The surface that the binder covers is a mixed one: a nonpolar patch of alanine, leucine, phenylalanine and proline side chains, edged by arginines and histidines, with an aspartate at one side. It belongs to a bacterial glutathione-specific gamma-glutamylcyclotransferase, and the chain shown may be one domain of that protein. Enzymes of this family break down glutathione. The binder is a 63-residue minibinder with two strands followed by two helices. Everything said here about structure and binding came from a prediction model; these are reasoned estimates, and nothing was measured.

Target sequence: MTAPSPAPLWIFGYGSLIWRPAFAYAERRPAWVHGFDRRFWQGSPDHRGVPGRPGRVVTLLPAPEQARCWGAIYRVAPGHEAQVLATLDHRERGGYERYEVEAIVAADGERVPSVLVYVATPANPHWLGEAALEDIARQVARSVGPSGPNAEYVLRLAESLVEMGARDDHVEALAALVARECQARG
Starting binder sequence: EMEFMSITLKNGDIVEVPAWIFKETAEDLGNEYVRQMKEEGKDYTLEEVYDFVLDQIINIILQ

Folding the sequences together gives this model.
Amino acid sequence: MTAPSPAPLWIFGYGSLIWRPAFAYAERRPAWVHGFDRRFWQGSPDHRGVPGRPGRVVTLLPAPEQARCWGAIYRVAPGHEAQVLATLDHRERGGYERYEVEAIVAADGERVPSVLVYVATPANPHWLGEAALEDIARQVARSVGPSGPNAEYVLRLAESLVEMGARDDHVEALAALVARECQARG
Amino acid sequence: EMEFMSITLKNGDIVEVPAWIFKETAEDLGNEYVRQMKEEGKDYTLEEVYDFVLDQIINIILQ
Repeated sequence: MTAPSPAPLWIFGYGSLIWRPAFAYAERRPAWVHGFDRRFWQGSPDHRGVPGRPGRVVTLLPAPEQARCWGAIYRVAPGHEAQVLATLDHRERGGYERYEVEAIVAADGERVPSVLVYVATPANPHWLGEAALEDIARQVARSVGPSGPNAEYVLRLAESLVEMGARDDHVEALAALVARECQARG
Repeated sequence: EMEFMSITLKNGDIVEVPAWIFKETAEDLGNEYVRQMKEEGKDYTLEEVYDFVLDQIINIILQ
């Protein structure tokens, strides 16, 4: 009698995980999820900005089912599941909530159920919420934190989505505005 | 090749963080904590600085 194989643990990355995964993984697949919009409504006073001058990073907002949010799904390396979950679930104490979603693999349309995603909500202490895209771009262009310029984050996200063949009109528009702001200042 | 640090938090949880994030951010995060404490007129220990830095690094991972 043998133990059944453990079910794979999948994580959906929609921000920096797309270009810089931060946990051990065995597999990475470009994918999208239904029913979410990606928005730069989460504040970053501790890595893409400083207290009093926070940067902006992405979170997900509920949206109509037809909405698609592109990113990557990662299968956590076998044997690392508990440590990875402990690391990621620590963020729930900081105002991120964990959900389970179905992801659709870009290459073949495979449905992957029960993929975990971590989302900042208005209850997050650093939530900034909605602002005009031009105001977000100006904020991003001025913000620098321990992880580097906020503009780098936005431009890397836009580049990474294009490289995987994804379209995100919101990210594309913001990246264009940020690039213009950075050129005007420098 | 990604290198990881296993860290035991005060609550007993063991977490894994990539070494690169520590290298890139730890000094600046530590300096920011110290700056905040000085502005508030509060004492701090090196252990408290380290604990703050680890908590912030974990928060950065998914952003």

In the starting model, the binder's first strand placed Phe4 on the target's Phe23 and Ala24. On its second strand, Val15 lay against the target's Ala86 and Thr87, while Glu16 hydrogen-bonded to His80. Helix 1 set Trp20 against the target's Arg20, with Glu24 forming a salt bridge to the same arginine, and ran on toward Pro146 and Pro51. Helix 2 and the C-terminal tail covered the target's helix from Ala86 to Arg91 and the neighboring strands. Each variant below was built on the baseline, meaning the best design up to that point.

The first variant combined Glu48Asp and Leu62Phe, and the pair was predicted to be favorable for binding. Residue 48, on helix 2, had no steady target contact before or after. In the C-terminal tail, Leu62 had touched the target's Leu17, Leu88, Arg91 and Tyr118; Phe62 kept the first three, gave up Tyr118 and added Phe23 and Thr87. A larger aromatic side chain probably suited this largely nonpolar pocket, though the two substitutions were not tested apart. Both were carried into the baseline.

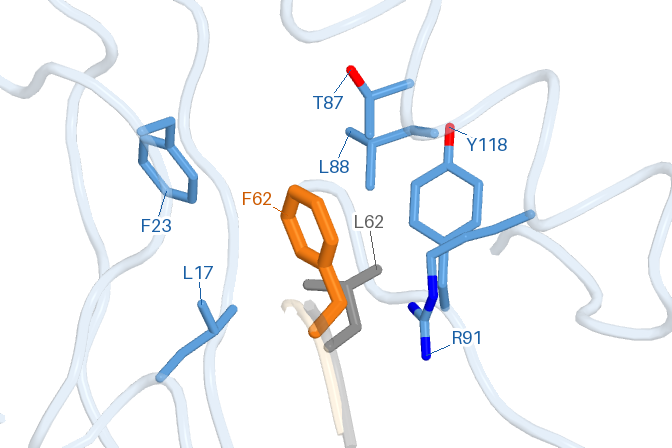
Leu62Phe in the binder's tail, with the old side chain in gray, the new one in orange and target residues Leu17, Phe23, Thr87, Leu88, Arg91 and Tyr118 in blue. These views use one predicted model apiece and draw its polar contacts as dashes; the discussion ignores those that don't recur across predictions.

The next variant carried Asn11Asp, in the loop between the binder's strands. Predicted change in binding: none. Asn11 had made only slight contact with the target's Arg93, whereas Asp11 formed a salt bridge with it, as expected for opposite charges. Contacts elsewhere shifted in both directions, and they did not show why the new salt bridge brought no overall gain. The baseline kept Asn11.

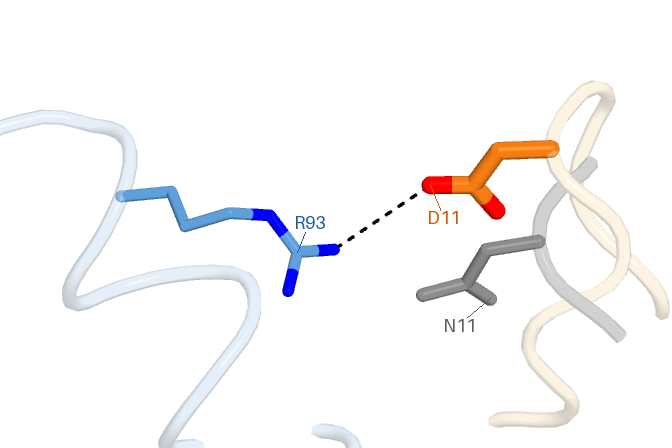
Asn11Asp in the binder, facing the target's Arg93.

Glu16Asp and Trp20Tyr were made together, and the predicted binding strength of this variant seemed far lower than the baseline's. Glu16, on strand 2, had hydrogen-bonded to the target's His80 and lain against Gln83; Trp20, at helix 1, had covered the target's Arg20. With both changed, the model no longer placed either residue reliably. Each new side chain was smaller than the old one, which may have left both contacts short, but the variant could not say which loss mattered more. Neither substitution was kept.

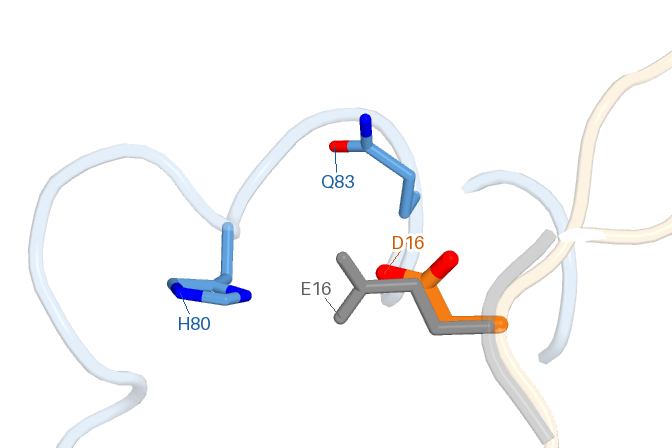
Glu16Asp in the binder, near the target's His80 and Gln83.

A variant with Met2Ile and Ile61Met was predicted to be strongly favorable for binding. In the N-terminal loop, Met2 had rested on the target's Pro21, and Ile2 made only slight contact with Pro21 and Phe23. On helix 2, Ile61 had met Ala22 alone, while Met61 reached both Ala22 and Thr87. The longer, flexible methionine plausibly accounted for the added contact, although the gain belonged to the pair as tested. Both substitutions joined the baseline.

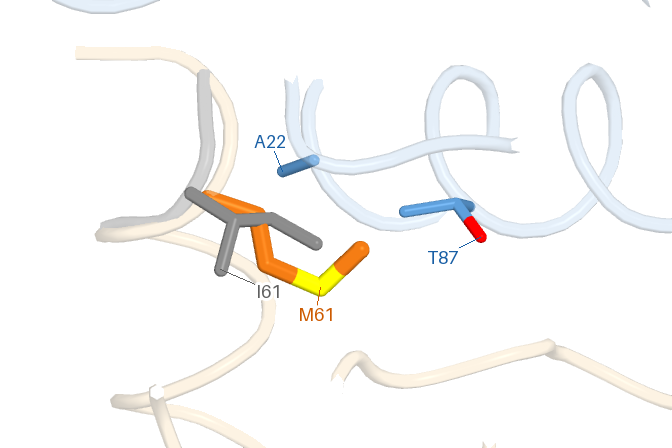
Ile61Met on the binder's helix 2, beside the target's Ala22 and Thr87.

Glu16Gln and Glu24Asp came next, again as a pair. Predicted change in binding: a large decrease. Gln16 lost the hydrogen bond to the target's His80 and made one to Gln83 instead. On helix 1, Glu24 had held a salt bridge with the target's Arg20, and the shorter Asp24 only grazed that residue and Pro146. Weaker charge pairing with the target's basic side chains was a likely cause, but the two positions could not be separated. The baseline stayed as it was.

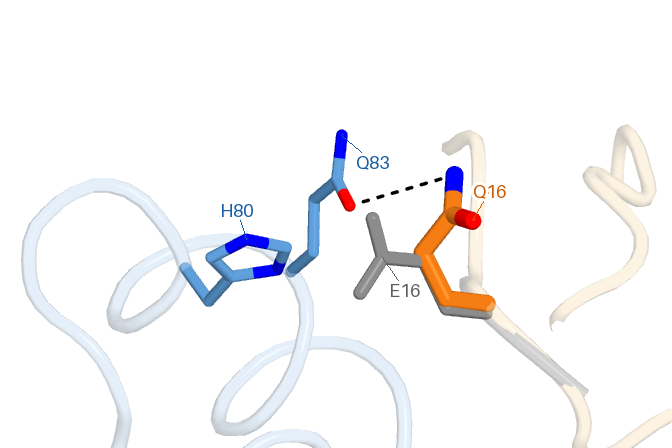
Glu16Gln on the binder's strand 2, with the target's His80 and Gln83.

For the variant with Asn11Gln and Met61Ala, predicted binding strength seemed far lower than the baseline's. Residue 11 made the same slight contact with the target's Arg93 in either form. At position 61, the methionine's contacts with Ala22 and Thr87 gave way to a faint touch on Ser16, Leu17 and Ala22. Alanine was probably too small to fill the space, which made Met61Ala the likelier culprit without proving it. Both substitutions were dropped.

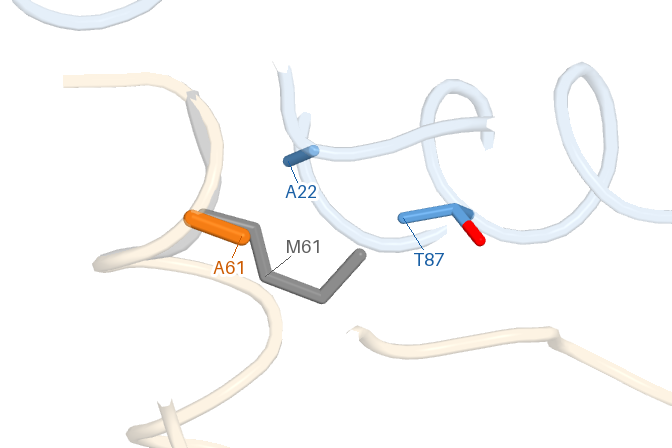
Met61Ala on the binder's helix 2, near the target's Ala22 and Thr87.

Asp55Glu, a single substitution on helix 2, was predicted to be neutral for binding. Asp55 had hydrogen-bonded to the target's His90; Glu55 kept that bond and also lay against the histidine. Since both side chains were acidic, the exchange preserved the main interaction, and the extra contact did not register as a gain. Asp55 remained in the baseline.

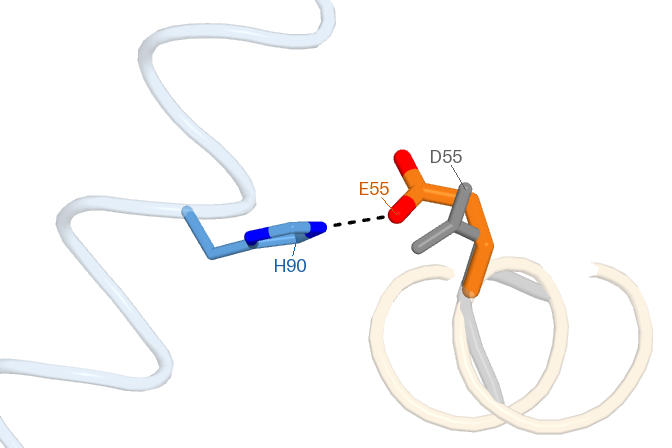
Asp55Glu on the binder's helix 2, facing the target's His90.

The variant with Ile58Met and Phe62Leu followed. Predicted change in binding: a decrease. Met58, on helix 2, still covered the target's Thr87 and His90 but lost a backbone hydrogen bond to Arg91. In the tail, Leu62 held on to Leu17, Phe23, Leu88 and Arg91 and lost Thr87. The smaller, non-aromatic leucine may have covered the pocket less fully, but Ile58Met could have contributed too. The baseline kept Ile58 and Phe62.

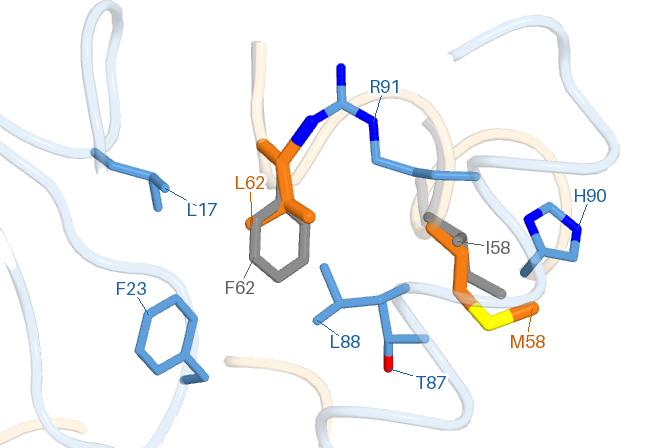
Phe62Leu and Ile58Met in the binder, with the target's Leu17, Phe23, Thr87, Leu88, His90 and Arg91.

With Glu24Gln and Glu32Lys, both on helix 1, predicted binding strength seemed lower than the baseline's. Gln24 replaced the salt bridge to the target's Arg20 with a hydrogen bond, and its side chain gained contact with Ser147, including a hydrogen bond to that residue's backbone. Lys32 rested on Pro51 just as Glu32 had. Losing the negative charge opposite Arg20 was a plausible reason, though the charge reversal at position 32 may also have counted. Neither substitution was adopted.

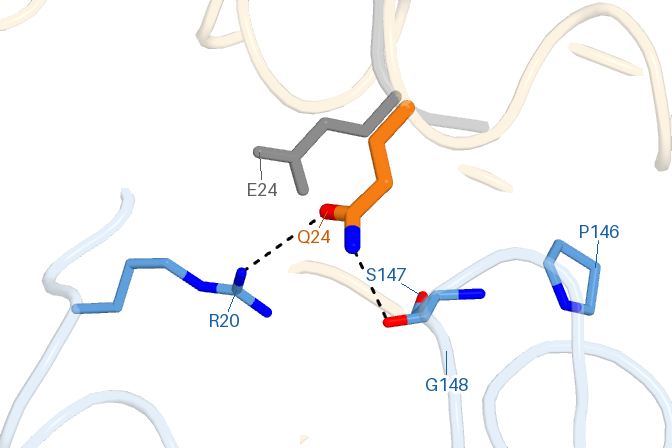
Glu24Gln on the binder's helix 1, near the target's Arg20, Pro146 and Ser147.

Gln63Thr, at the binder's last residue, was predicted to be neutral for binding. Gln63 had paired backbone to backbone with the target's Ser16 and hydrogen-bonded to Tyr96. Thr63 lost both and gained a hydrogen bond to Arg91, while keeping its contacts with His47 and Val57 and its backbone hydrogen bond to Tyr153. One polar side chain had replaced another, and the exchanged contacts may simply have balanced. Gln63 stayed.

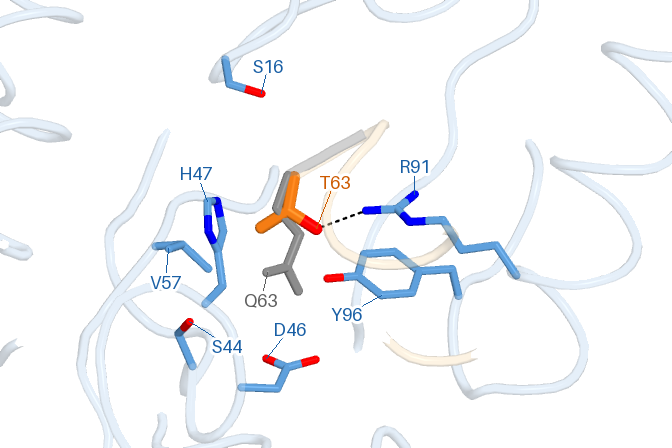
Gln63Thr at the binder's C-terminus, among the target's Ser16, His47, Val57, Arg91 and Tyr96.

Asn59Met was a single substitution on helix 2. Predicted change in binding: an increase. Asn59 had hydrogen-bonded to the target's Asp46. Met59 gave that up and lay across His90, Arg91, Gly94 and Tyr96, while the residue's backbone hydrogen bond to Arg91 remained. The broader contact of a long nonpolar side chain probably outweighed the lost polar one. Because nothing else was changed, the gain could be assigned to this substitution, and Met59 entered the baseline.

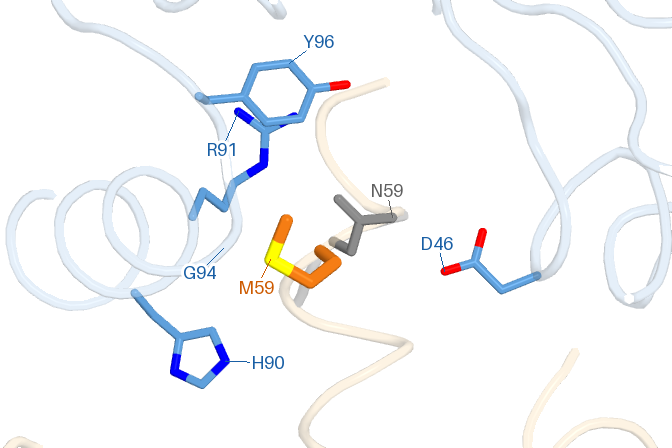
Asn59Met on the binder's helix 2, with the target's Asp46, His90, Arg91, Gly94 and Tyr96.

In the variant with Thr25Leu and Gln56Lys, predicted binding strength seemed level with the baseline's. Leu25, on helix 1, touched the target's Pro146 and Ser147 just as Thr25 had. On helix 2, Gln56 had hydrogen-bonded to Asp46, and Lys56 formed a salt bridge with it instead. Lysine's positive charge suited the aspartate, so a favorable polar contact was retained in a new form. The baseline was left unchanged.

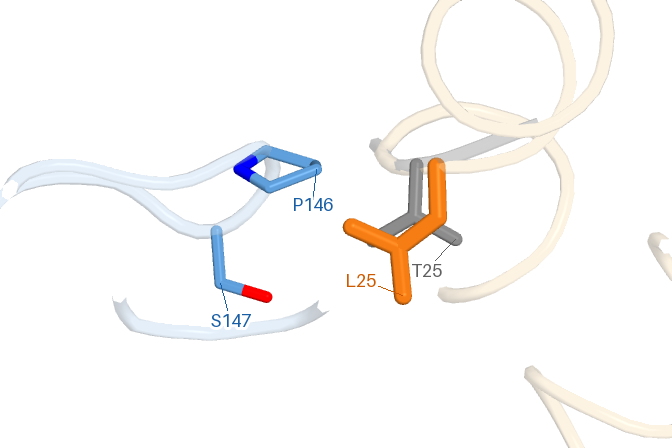
Thr25Leu on the binder's helix 1, against the target's Pro146 and Ser147.

Val15Trp and Trp20Glu, tested together, were predicted to be strongly unfavorable for binding. Val15, on strand 2, had sat on the target's Ala86, and Trp20 had covered Arg20. In the variant, the model settled on no dependable position for either new residue. Trp15 may have been too bulky for the space that valine had filled. The contacts could not divide the blame, since Glu20 had also replaced a large aromatic side chain. Val15 and Trp20 were retained.

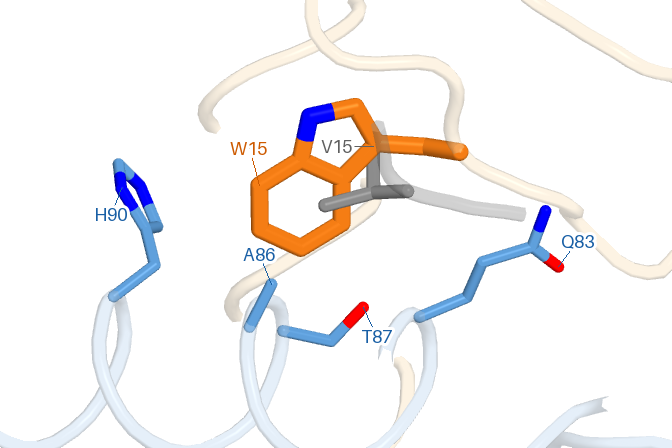
Val15Trp on the binder's strand 2, near the target's Gln83, Ala86, Thr87 and His90.

Gln56Tyr returned to helix 2 as a single substitution. Predicted change in binding: a decrease. Tyr56 still lay against the target's Asp46 but no longer hydrogen-bonded to it. The lost polar interaction with a charged residue was the likely reason, and a new contact between the binder's Gln63 and the target's His47 did not make up for it. Gln56 stayed in the baseline.

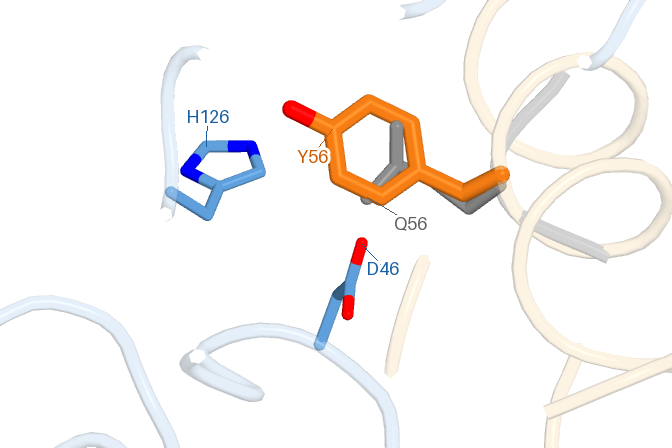
Gln56Tyr on the binder's helix 2, beside the target's Asp46.

For the variant with Met59Ser and Gln63Met, predicted binding strength seemed far lower than the baseline's. Met59 had covered His90, Arg91, Gly94 and Tyr96, and Gln63 had bonded to Ser16, Tyr96 and Tyr153. Neither replacement was placed with confidence. Serine was probably too small and polar to replace the methionine's nonpolar contact, but the change at position 63 was not tested separately. Both substitutions were rejected.

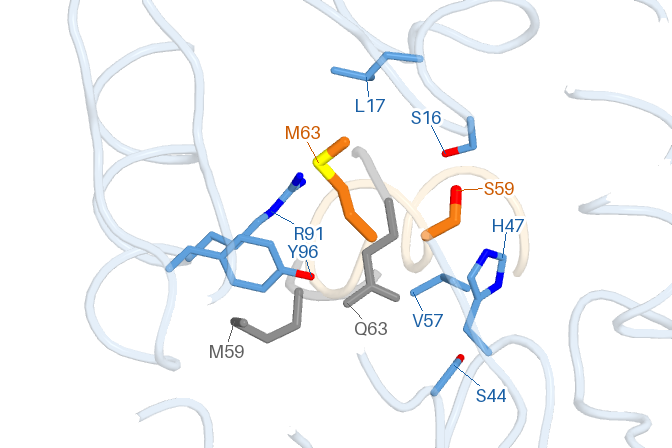
Gln63Met and Met59Ser in the binder, with the target's Ser16, Val57, Arg91 and Tyr96.

The overall best design was therefore the baseline set by Asn59Met. It differed from the start by Met2Ile, Glu48Asp, Asn59Met, Ile61Met and Leu62Phe, and its predicted binding was far better than the starting design's.

Final binder sequence: EIEFMSITLKNGDIVEVPAWIFKETAEDLGNEYVRQMKEEGKDYTLEDVYDFVLDQIIMIMFQ

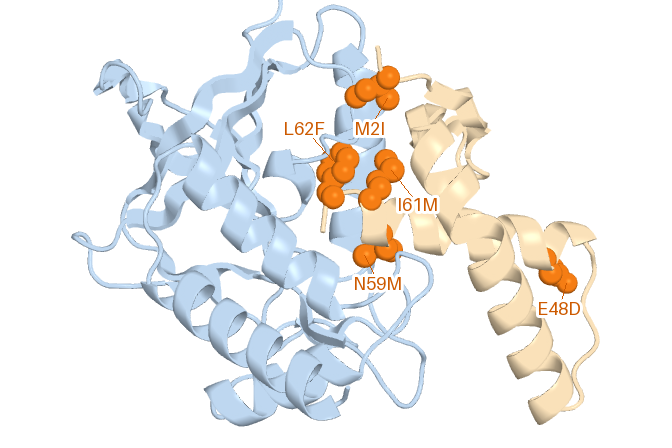
The whole final complex, with the target in pale blue, the binder in pale orange and the side chains that differ from the start as orange spheres.

Taken together, the predictions favored a binder that met this target with large nonpolar side chains at the end of helix 2 and in the tail. Position 59 gave the clearest lesson: a long nonpolar methionine across His90, Arg91, Gly94 and Tyr96 was preferred to asparagine. Methionine at 61, over Ala22 and Thr87, and phenylalanine at 62, in the pocket around Leu17 and Leu88, fitted the same pattern, but both were only ever tested alongside other substitutions.

Around that core, the predictions favored charge and polarity matched to the target. Glutamate at 16 and 24 faced His80 and Arg20, and every variant that altered either one was predicted to be worse, always with a second change present. Position 56 needed a polar partner for Asp46: glutamine served, lysine appeared tolerated, and tyrosine was worse. An acid at 55 suited His90, whether aspartate or glutamate. At 63, threonine could stand in for glutamine.

The main things to avoid were small side chains at 59 and 61, and disturbance of Val15 or Trp20, with the caution that these losses all came from paired substitutions. An added contact was also no guarantee of a gain, as the salt bridge from position 11 to Arg93 showed.